# Mutating a nanobody against Gar1

The starting design was a 113-residue nanobody modelled against the H/ACA RNA-protein complex protein Gar1 from Thermoprotei. All structures and binding effects described here were predicted by computation, and none was measured. Residues are numbered sequentially along each chain, not by an antibody scheme.

Target sequence: MRPIGKVRLFTRNKNLLVEAGEVPEIGEKVYDEKMAVVGYVYDVIGPVSAPFVLVKVDESRWKPEAFIGKILYWKGSPRRNGKKKRGVKTHVGR

Starting design: DVQLVESGGGLVQPGGSLRLSCAASESIIRINAMAWYRQGPGEQRELVAVILSGGDIGYADSVKGRFTISRDNAKNMVYLLMSNLRPEDTAVYYCNRGWGEPWGQGTQVTVSS

In silico complex, binder last:
Amino acid sequence: MRPIGKVRLFTRNKNLLVEAGEVPEIGEKVYDEKMAVVGYVYDVIGPVSAPFVLVKVDESRWKPEAFIGKILYWKGSPRRNGKKKRGVKTHVGR
Amino acid sequence: DVQLVESGGGLVQPGGSLRLSCAASESIIRINAMAWYRQGPGEQRELVAVILSGGDIGYADSVKGRFTISRDNAKNMVYLLMSNLRPEDTAVYYCNRGWGEPWGQGTQVTVSS
Repeated sequence: MRPIGKVRLFTRNKNLLVEAGEVPEIGEKVYDEKMAVVGYVYDVIGPVSAPFVLVKVDESRWKPEAFIGKILYWKGSPRRNGKKKRGVKTHVGR
Repeated sequence: DVQLVESGGGLVQPGGSLRLSCAASESIIRINAMAWYRQGPGEQRELVAVILSGGDIGYADSVKGRFTISRDNAKNMVYLLMSNLRPEDTAVYYCNRGWGEPWGQGTQVTVSS
């Protein structure tokens, strides 16, 4: 598990804005400190020097306001010799 | 790429109001998120407010109930209406959009009696 960053605010529609040190790919699952699934990466906003990750929360399980000030996590990308390879065999095989 | 120019800052007394403007050089209709940030003296830059293309809005707790973000896609404008201003709102205010865009010059807001 790798930290994304600290939750700074939530929106009227219950999306979280996470001040990110690392930026996951859109669609990646997002976890709390207990490794429970919180939701997924919906979008990334802000400049490269200070990005925010927009997280869509599973509202049936969570109250978004409870995450303010908390750190959220992701699994990270697969590693390979410092260079990306594929996720599905055919597109990564190189 | 859209260039953004902030304006509307100034010196105001506590309790006063200001409206900040953010003019885009190109259409913003396809930009999902527009946001205001601020950086006070000796402080780190912080997110103040965000507005999404679908109308979803978020505010930092420190400004909730006092500030209003809005966007006018037809005019390529984003606004921050600031009410009941306090000395701790003194900062340079920045407008920004999605991933990859550099910071603009900002607009100075000073709240002082």

The binder lay across the target's strands and adjoining loops. In CDR2, Asp56 hydrogen-bonded to the target's Thr11 and Asn15 and to the backbone of Arg12 and Asn13, while Ile57 paired with the Arg12 backbone. Nonpolar contacts joined binder Ala33 to target Ile45, Leu47 to Leu9 and Phe52, Val50 to Leu9 and Leu17, Leu52 to Leu54, and Trp99 to Pro51.

## Trial 1: V50W and I57E

The sequence containing V50W and I57E was predicted to bind far more loosely than the starting design, and it had no reliable pose. Tryptophan may have been too bulky where Val50 had met the target's Leu9 and Leu17, although the new charge at binder position 57 could also have contributed.

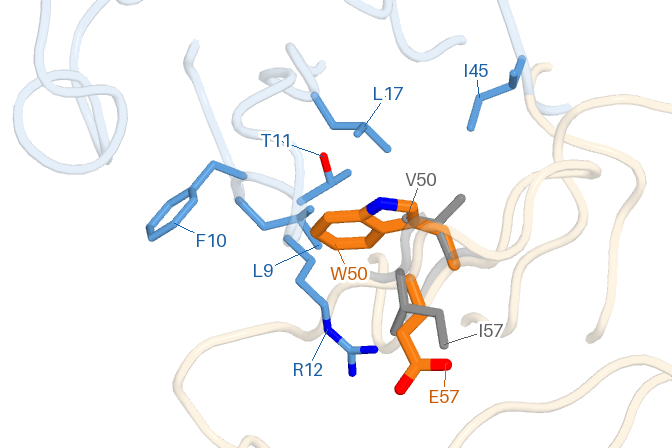
V50W and I57E overlaid on the earlier pose, with old side chains gray, new ones orange and target residues, including Leu9, Arg12 and Leu17, blue. Throughout, dashed lines are the polar contacts of just the one model drawn; a bond that most other predictions lack is treated as absent in the text.

## Trial 2: G58V and W99I

Predicted binding strength for the G58V/W99I variant was far below that of the running best. No dependable complex emerged. Valine added bulk where Gly58 had grazed the target's Leu9, Phe10 and Thr11, and isoleucine removed the CDR3 ring that had rested on target Pro51. Either could have been responsible.

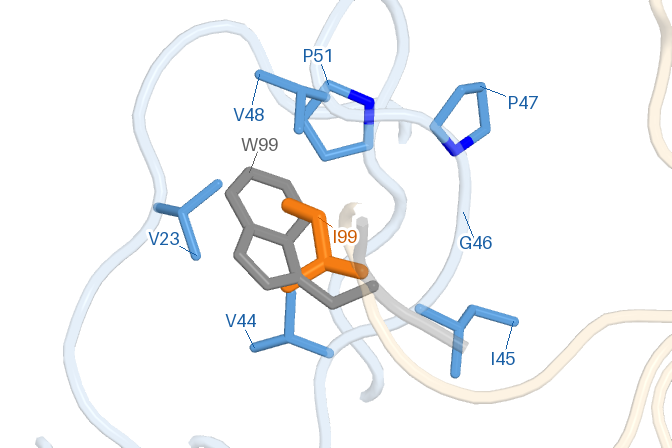
W99I near target Val44, Val48 and Pro51.

## Trial 3: V50I and I57Y

With V50I and I57Y in place, the binder outperformed the running best in predicted binding. Ile50 packed against the target's Ile45 instead of Leu9 and Leu17. Tyr57 kept the backbone pairing with target Arg12 and added packing and hydrogen bonding to it, as suits a polar aromatic ring beside arginine. Binder Tyr37 and Gly98 also engaged target Gly46. Both mutations were carried forward, their contributions unresolved.

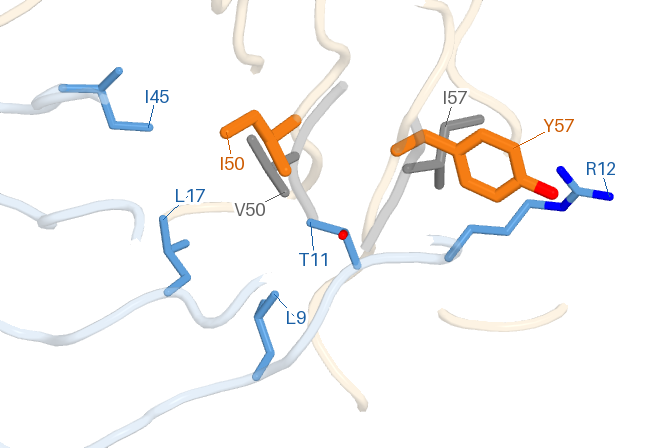
V50I and I57Y with target Leu9, Arg12, Leu17 and Ile45.

## Trial 4: D56R and Y57K

Due to D56R and Y57K, the modelled interaction was severely undermined. Its geometry became uncertain. The pair removed Asp56, which had bonded to the target from Thr11 to Asn15, and the ring lying on Arg12. Placing positive charges beside that arginine was probably unfavorable too.

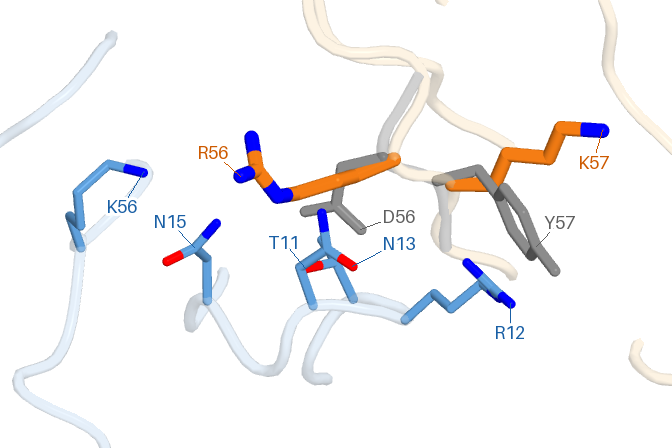
D56R and Y57K overlaid on the earlier pose, near target Thr11, Arg12, Asn13 and Asn15.

## Trial 5: D56E and Y59V

The sequence containing D56E and Y59V was expected to bind much more loosely than the running best, and could not be placed reliably. Glutamate preserved the charge but lengthened the side chain, perhaps overshooting the hydrogen-bond donors around the target's Asn13. Tyr59 had only brushed target Leu9, making it the less likely cause.

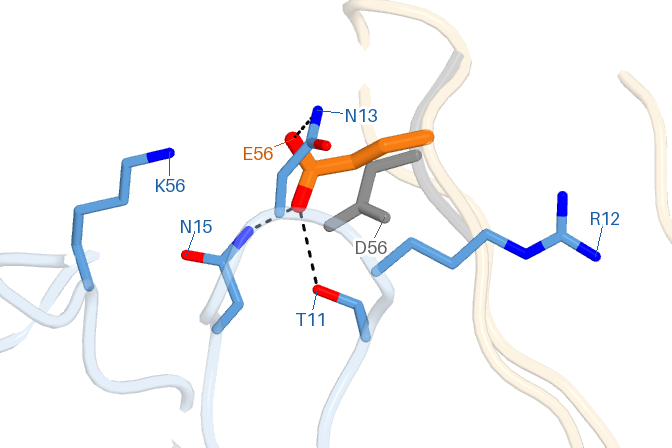
D56E beside target Thr11, Arg12, Asn13 and Asn15.

## Trial 6: A33P and G58R

Computed binding strength for the A33P/G58R variant fell far short of the running best. No convincing pose was found. Ala33 had sat lightly by the target's Asp43 and Ile45, and Gly58 by Thr11. Proline may have distorted CDR1, or arginine may have crowded the target strand.

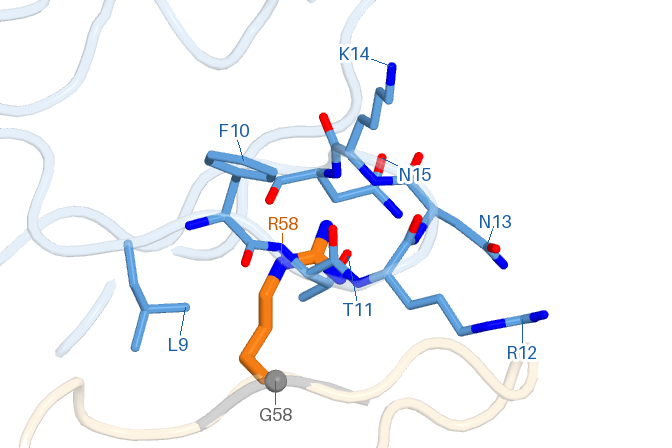
G58R overlaid on the earlier pose, near target Leu9, Thr11 and Arg12.

## Trial 7: G58A and G100K

With G58A and G100K in place, the binder was predicted to outperform the running best. The methyl group of Ala58 turned a glancing contact with the target's Thr11 into packing. Lys100 lost the backbone bond that glycine had made to target Gly46, while binder Ala33 gained a backbone bond to target Asp43. The contacts suggested alanine as the useful change, without isolating it. Both mutations were retained.

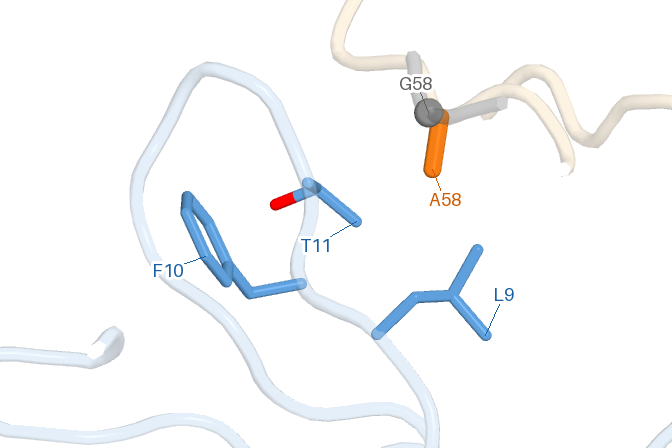
G58A against target Leu9, Phe10 and Thr11.

## Trial 8: N96V

Due to N96V, the predicted interaction was reinforced. In CDR3, Asn96 had hydrogen-bonded to the backbone of the target's Gly46, whereas valine packed on Ile45. Binder Ala33 also settled on Ile45 as Ile50 and Trp99 left it, and Gly98 regained its backbone bond to Gly46. A nonpolar neighbor apparently suited Ile45 better than an amide did. The mutation joined the running best.

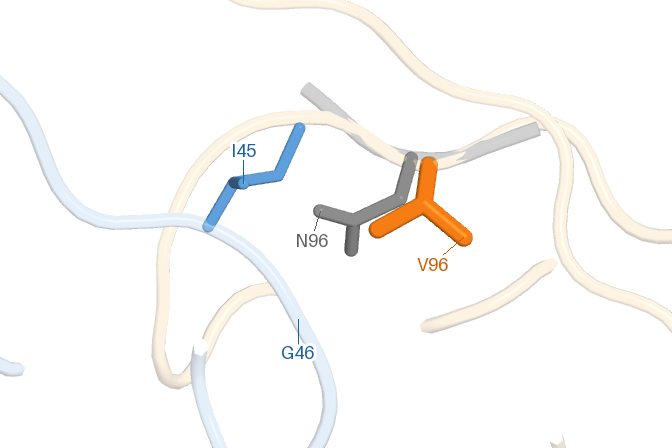
N96V beside target Ile45 and Gly46.

## Trial 9: A33L and K100A

The sequence containing A33L and K100A bound more loosely than the running best in the prediction. Leu33 reached the target's Asp43, Ile45 and Leu54 but lost the backbone bond to Asp43, and binder Asn32 and Ile50 lost packing on Asp43 and Leu54, respectively. Ala100 gained a backbone bond to target Gly46. Leucine may have displaced its neighbors, although its effect was not isolated.

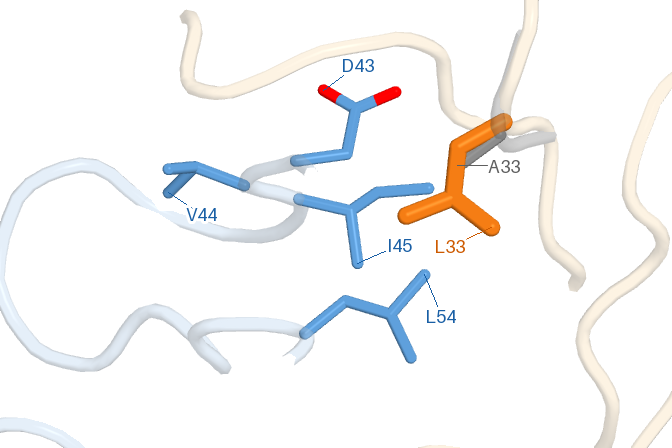
A33L among target Asp43, Ile45 and Leu54.

## Trial 10: I50F

Binding strength for the I50F variant was computed to be much lower than for the running best. Phenylalanine kept the contacts of Ile50 with the target's Leu17 and Leu54 and added Thr11 and Ile45. However, binder Ala33 lost its bond to target Asp43, and binder Leu47 left target Leu9. As suspected for tryptophan, a large ring here probably wedged the surrounding surfaces apart.

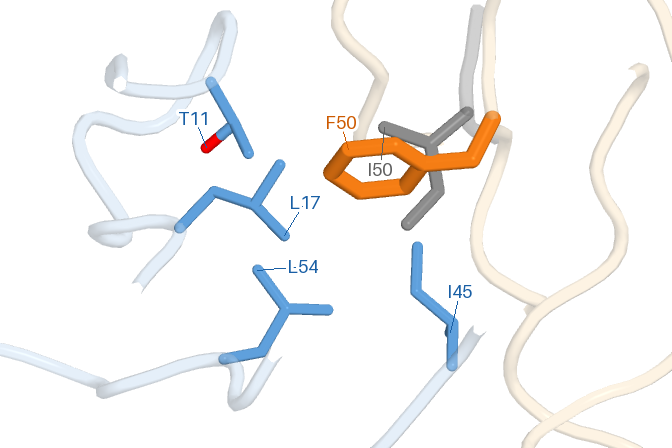
I50F among target Thr11, Leu17, Ile45 and Leu54.

## Trial 11: M34L and V96G

With M34L and V96G in place, the modelled binder underperformed the running best. Binder position 34 stayed marginal to the target's Ile45, while Gly96 gave up the packing that valine had supplied there. Hydrogen bonds from binder Ala33 to target Asp43 and from Trp99 to Pro47 also disappeared. Removing the valine side chain seemed the likelier cause.

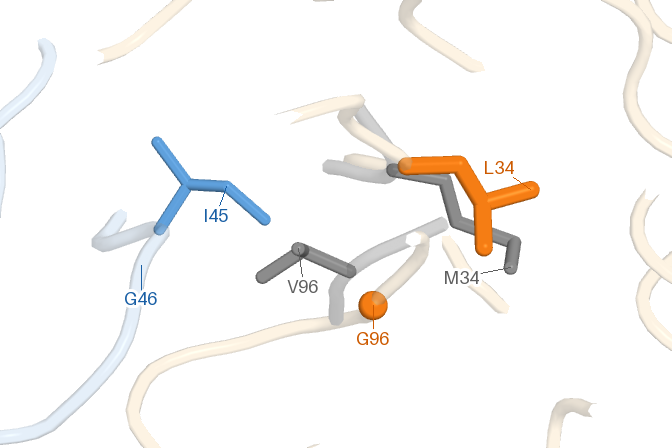
M34L and V96G near target Ile45 and Gly46.

## Trial 12: Y59I

Under Y59I, the predicted interaction was essentially undisturbed. Both side chains only skimmed the target's Leu9, so the ring apparently contributed little. Binder Leu47 lost its packing on Leu9 without evident cost. The running best was unchanged.

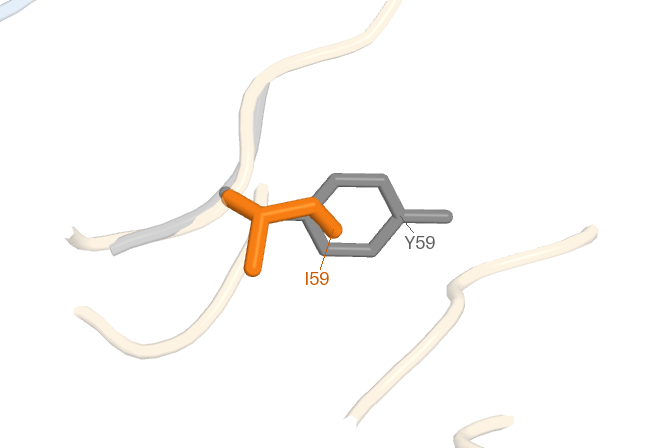
Y59I, with no target residue near enough to be drawn.

## Trial 13: K100Y

The sequence containing K100Y was predicted to bind about as tightly as the running best. Lysine had made only faint contact with the target's Gly46 and Val48, whereas tyrosine packed on Thr90. This and other added contacts brought no clear benefit, suggesting a peripheral position. Lys100 was kept.

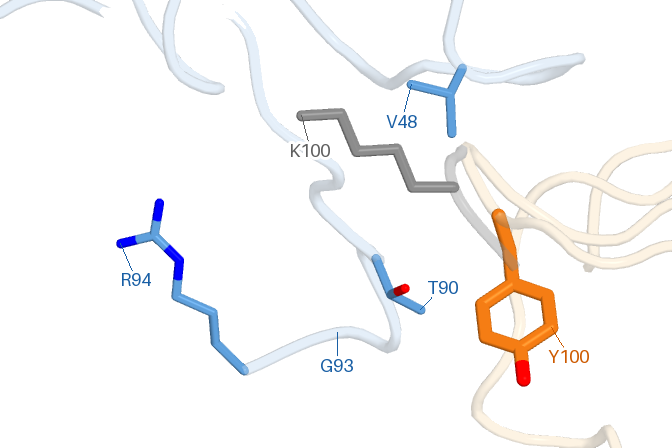
K100Y with target Val48, Thr90 and Arg94.

## Trial 14: Y57T

Expected binding strength for the Y57T variant was roughly level with the running best. Threonine lost the packing on the target's Arg12 but preserved the backbone pairing, which implied that the main chain mattered more here than the ring. Tyr57 remained.

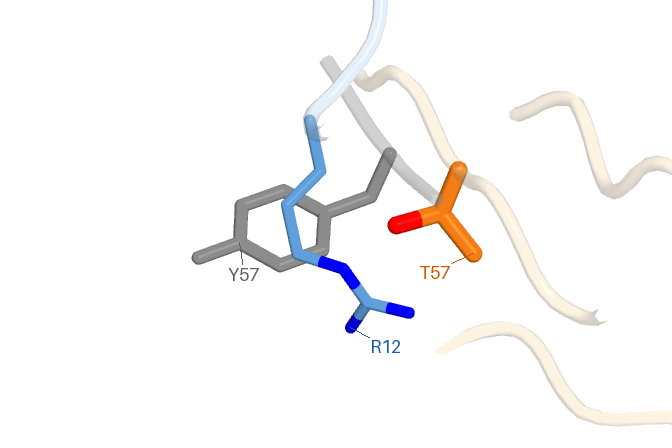
Y57T beside target Arg12.

## Trial 15: A58P

With A58P in place, the binder greatly underperformed the running best in predicted binding. It had no trustworthy pose. Ala58 had fitted against the target's Thr11, and proline, with its constrained ring and missing amide hydrogen, may have deformed the CDR2 backbone that paired with target Arg12.

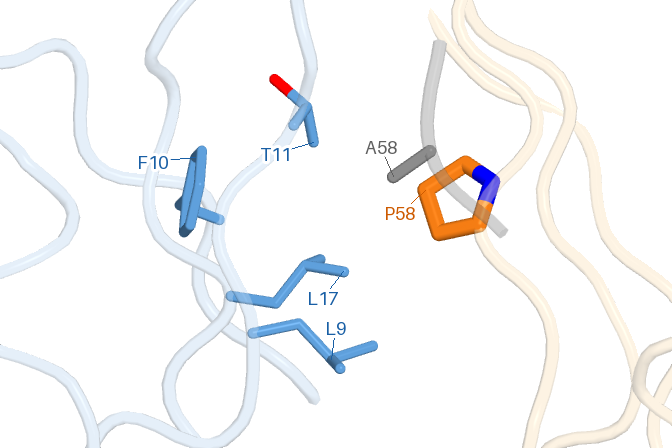
A58P near target Leu9, Phe10, Thr11 and Leu17.

## Trial 16: Y59R

Following Y59R, the computed interaction was largely undisturbed. Arginine, like tyrosine and isoleucine, scarcely reached the target's Leu9. Tolerance of such different chemistries pointed to a position outside the main interface, and the mutation was not adopted.

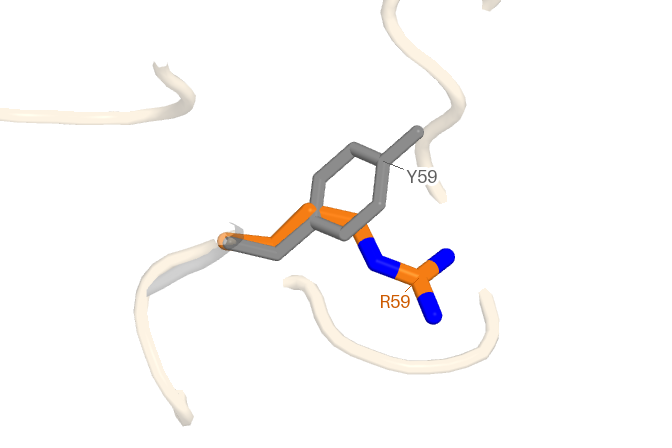
Y59R, with no target residue within drawing range.

## Trial 17: D56N and A58V

The sequence containing D56N and A58V was predicted to bind far more loosely than the running best. Asn56 still hydrogen-bonded to the target's Asn13 but lost the bonds to Thr11, Asn15 and the loop backbone. Val58 added contact with target Leu9, while binder Ala33, Leu47 and Ile50 each lost packing. Removal of the carboxylate and crowding by valine were both plausible causes.

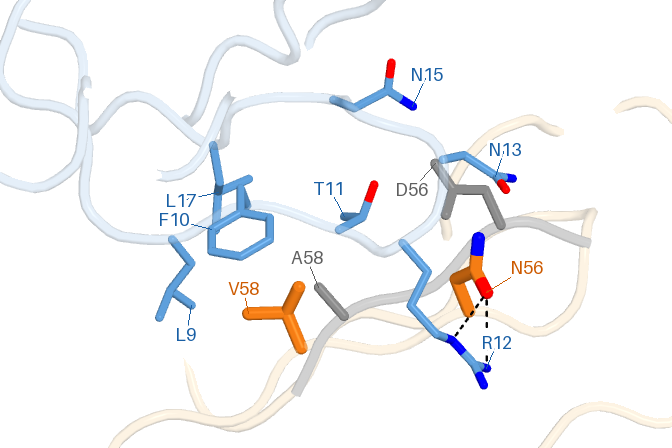
D56N and A58V with target Leu9, Thr11, Asn13 and Asn15.

## Trial 18: Y57F and V96I

With Y57F and V96I in place, the binder approximately matched the running best in predicted binding. Phe57 preserved both the backbone pairing and the packing with the target's Arg12, so the hydroxyl appeared dispensable. Ile96 stayed on target Ile45 and also reached Gly46. Neither conservative change was carried forward.

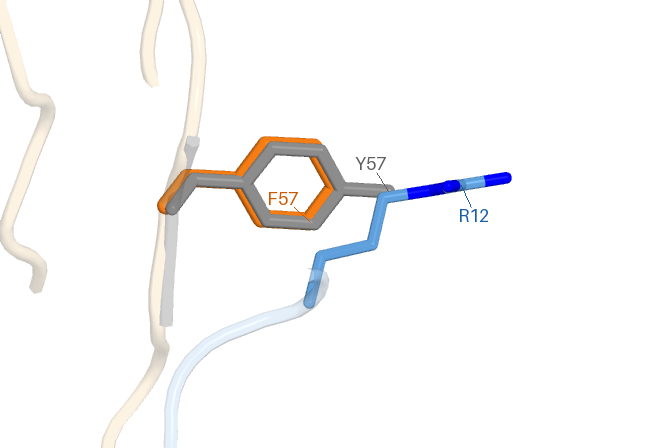
Y57F beside target Arg12.

## The final design and what the target favored

The best design overall came from trial 8 and carried V50I, I57Y, G58A, N96V and G100K. It was predicted to bind far better than the starting design, with a confidently modelled interface.

Final design: DVQLVESGGGLVQPGGSLRLSCAASESIIRINAMAWYRQGPGEQRELVAIILSGGDYAYADSVKGRFTISRDNAKNMVYLLMSNLRPEDTAVYYCVRGWKEPWGQGTQVTVSS

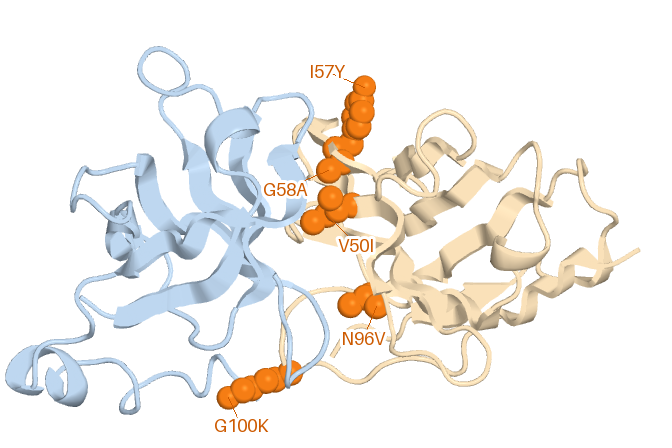
The whole final complex, with the target pale blue, the binder pale orange and side chains differing from the start as orange spheres.

The predictions favored a polar anchor on the target segment from Thr11 to Asn15. Binder Asp56 supplied it, and every replacement fared far worse, though always alongside another mutation. Position 57 contributed backbone pairing with target Arg12 and accepted tyrosine, phenylalanine or threonine; charged residues there appeared only in poor pairs. Position 58 was best kept small, with alanine against target Thr11.

On the target's hydrophobic strands, the predictions favored modest aliphatic side chains: binder Ile50 on Leu17 and Leu54, and Ala33 with valine or isoleucine at 96 on Ile45. Binder Leu47 covered target Leu9 and Phe52, Leu52 met Tyr42 and Leu54, and Asn32 and Ala33 bonded to Asp43. The target's loop from Gly46 to Pro51 was held by binder Tyr37, Trp99, Trp103 and the Gly98 backbone, while positions 59 and 100 tolerated varied chemistry.

The predictions argued most clearly against an aromatic ring at binder position 50 and proline at 58. Paired mutations also cautioned against enlarging residues 33 or 58 beyond alanine, replacing Asp56 or Trp99, and stripping the side chain from 96. Across this surface, close fit appeared to matter more than additional contacts.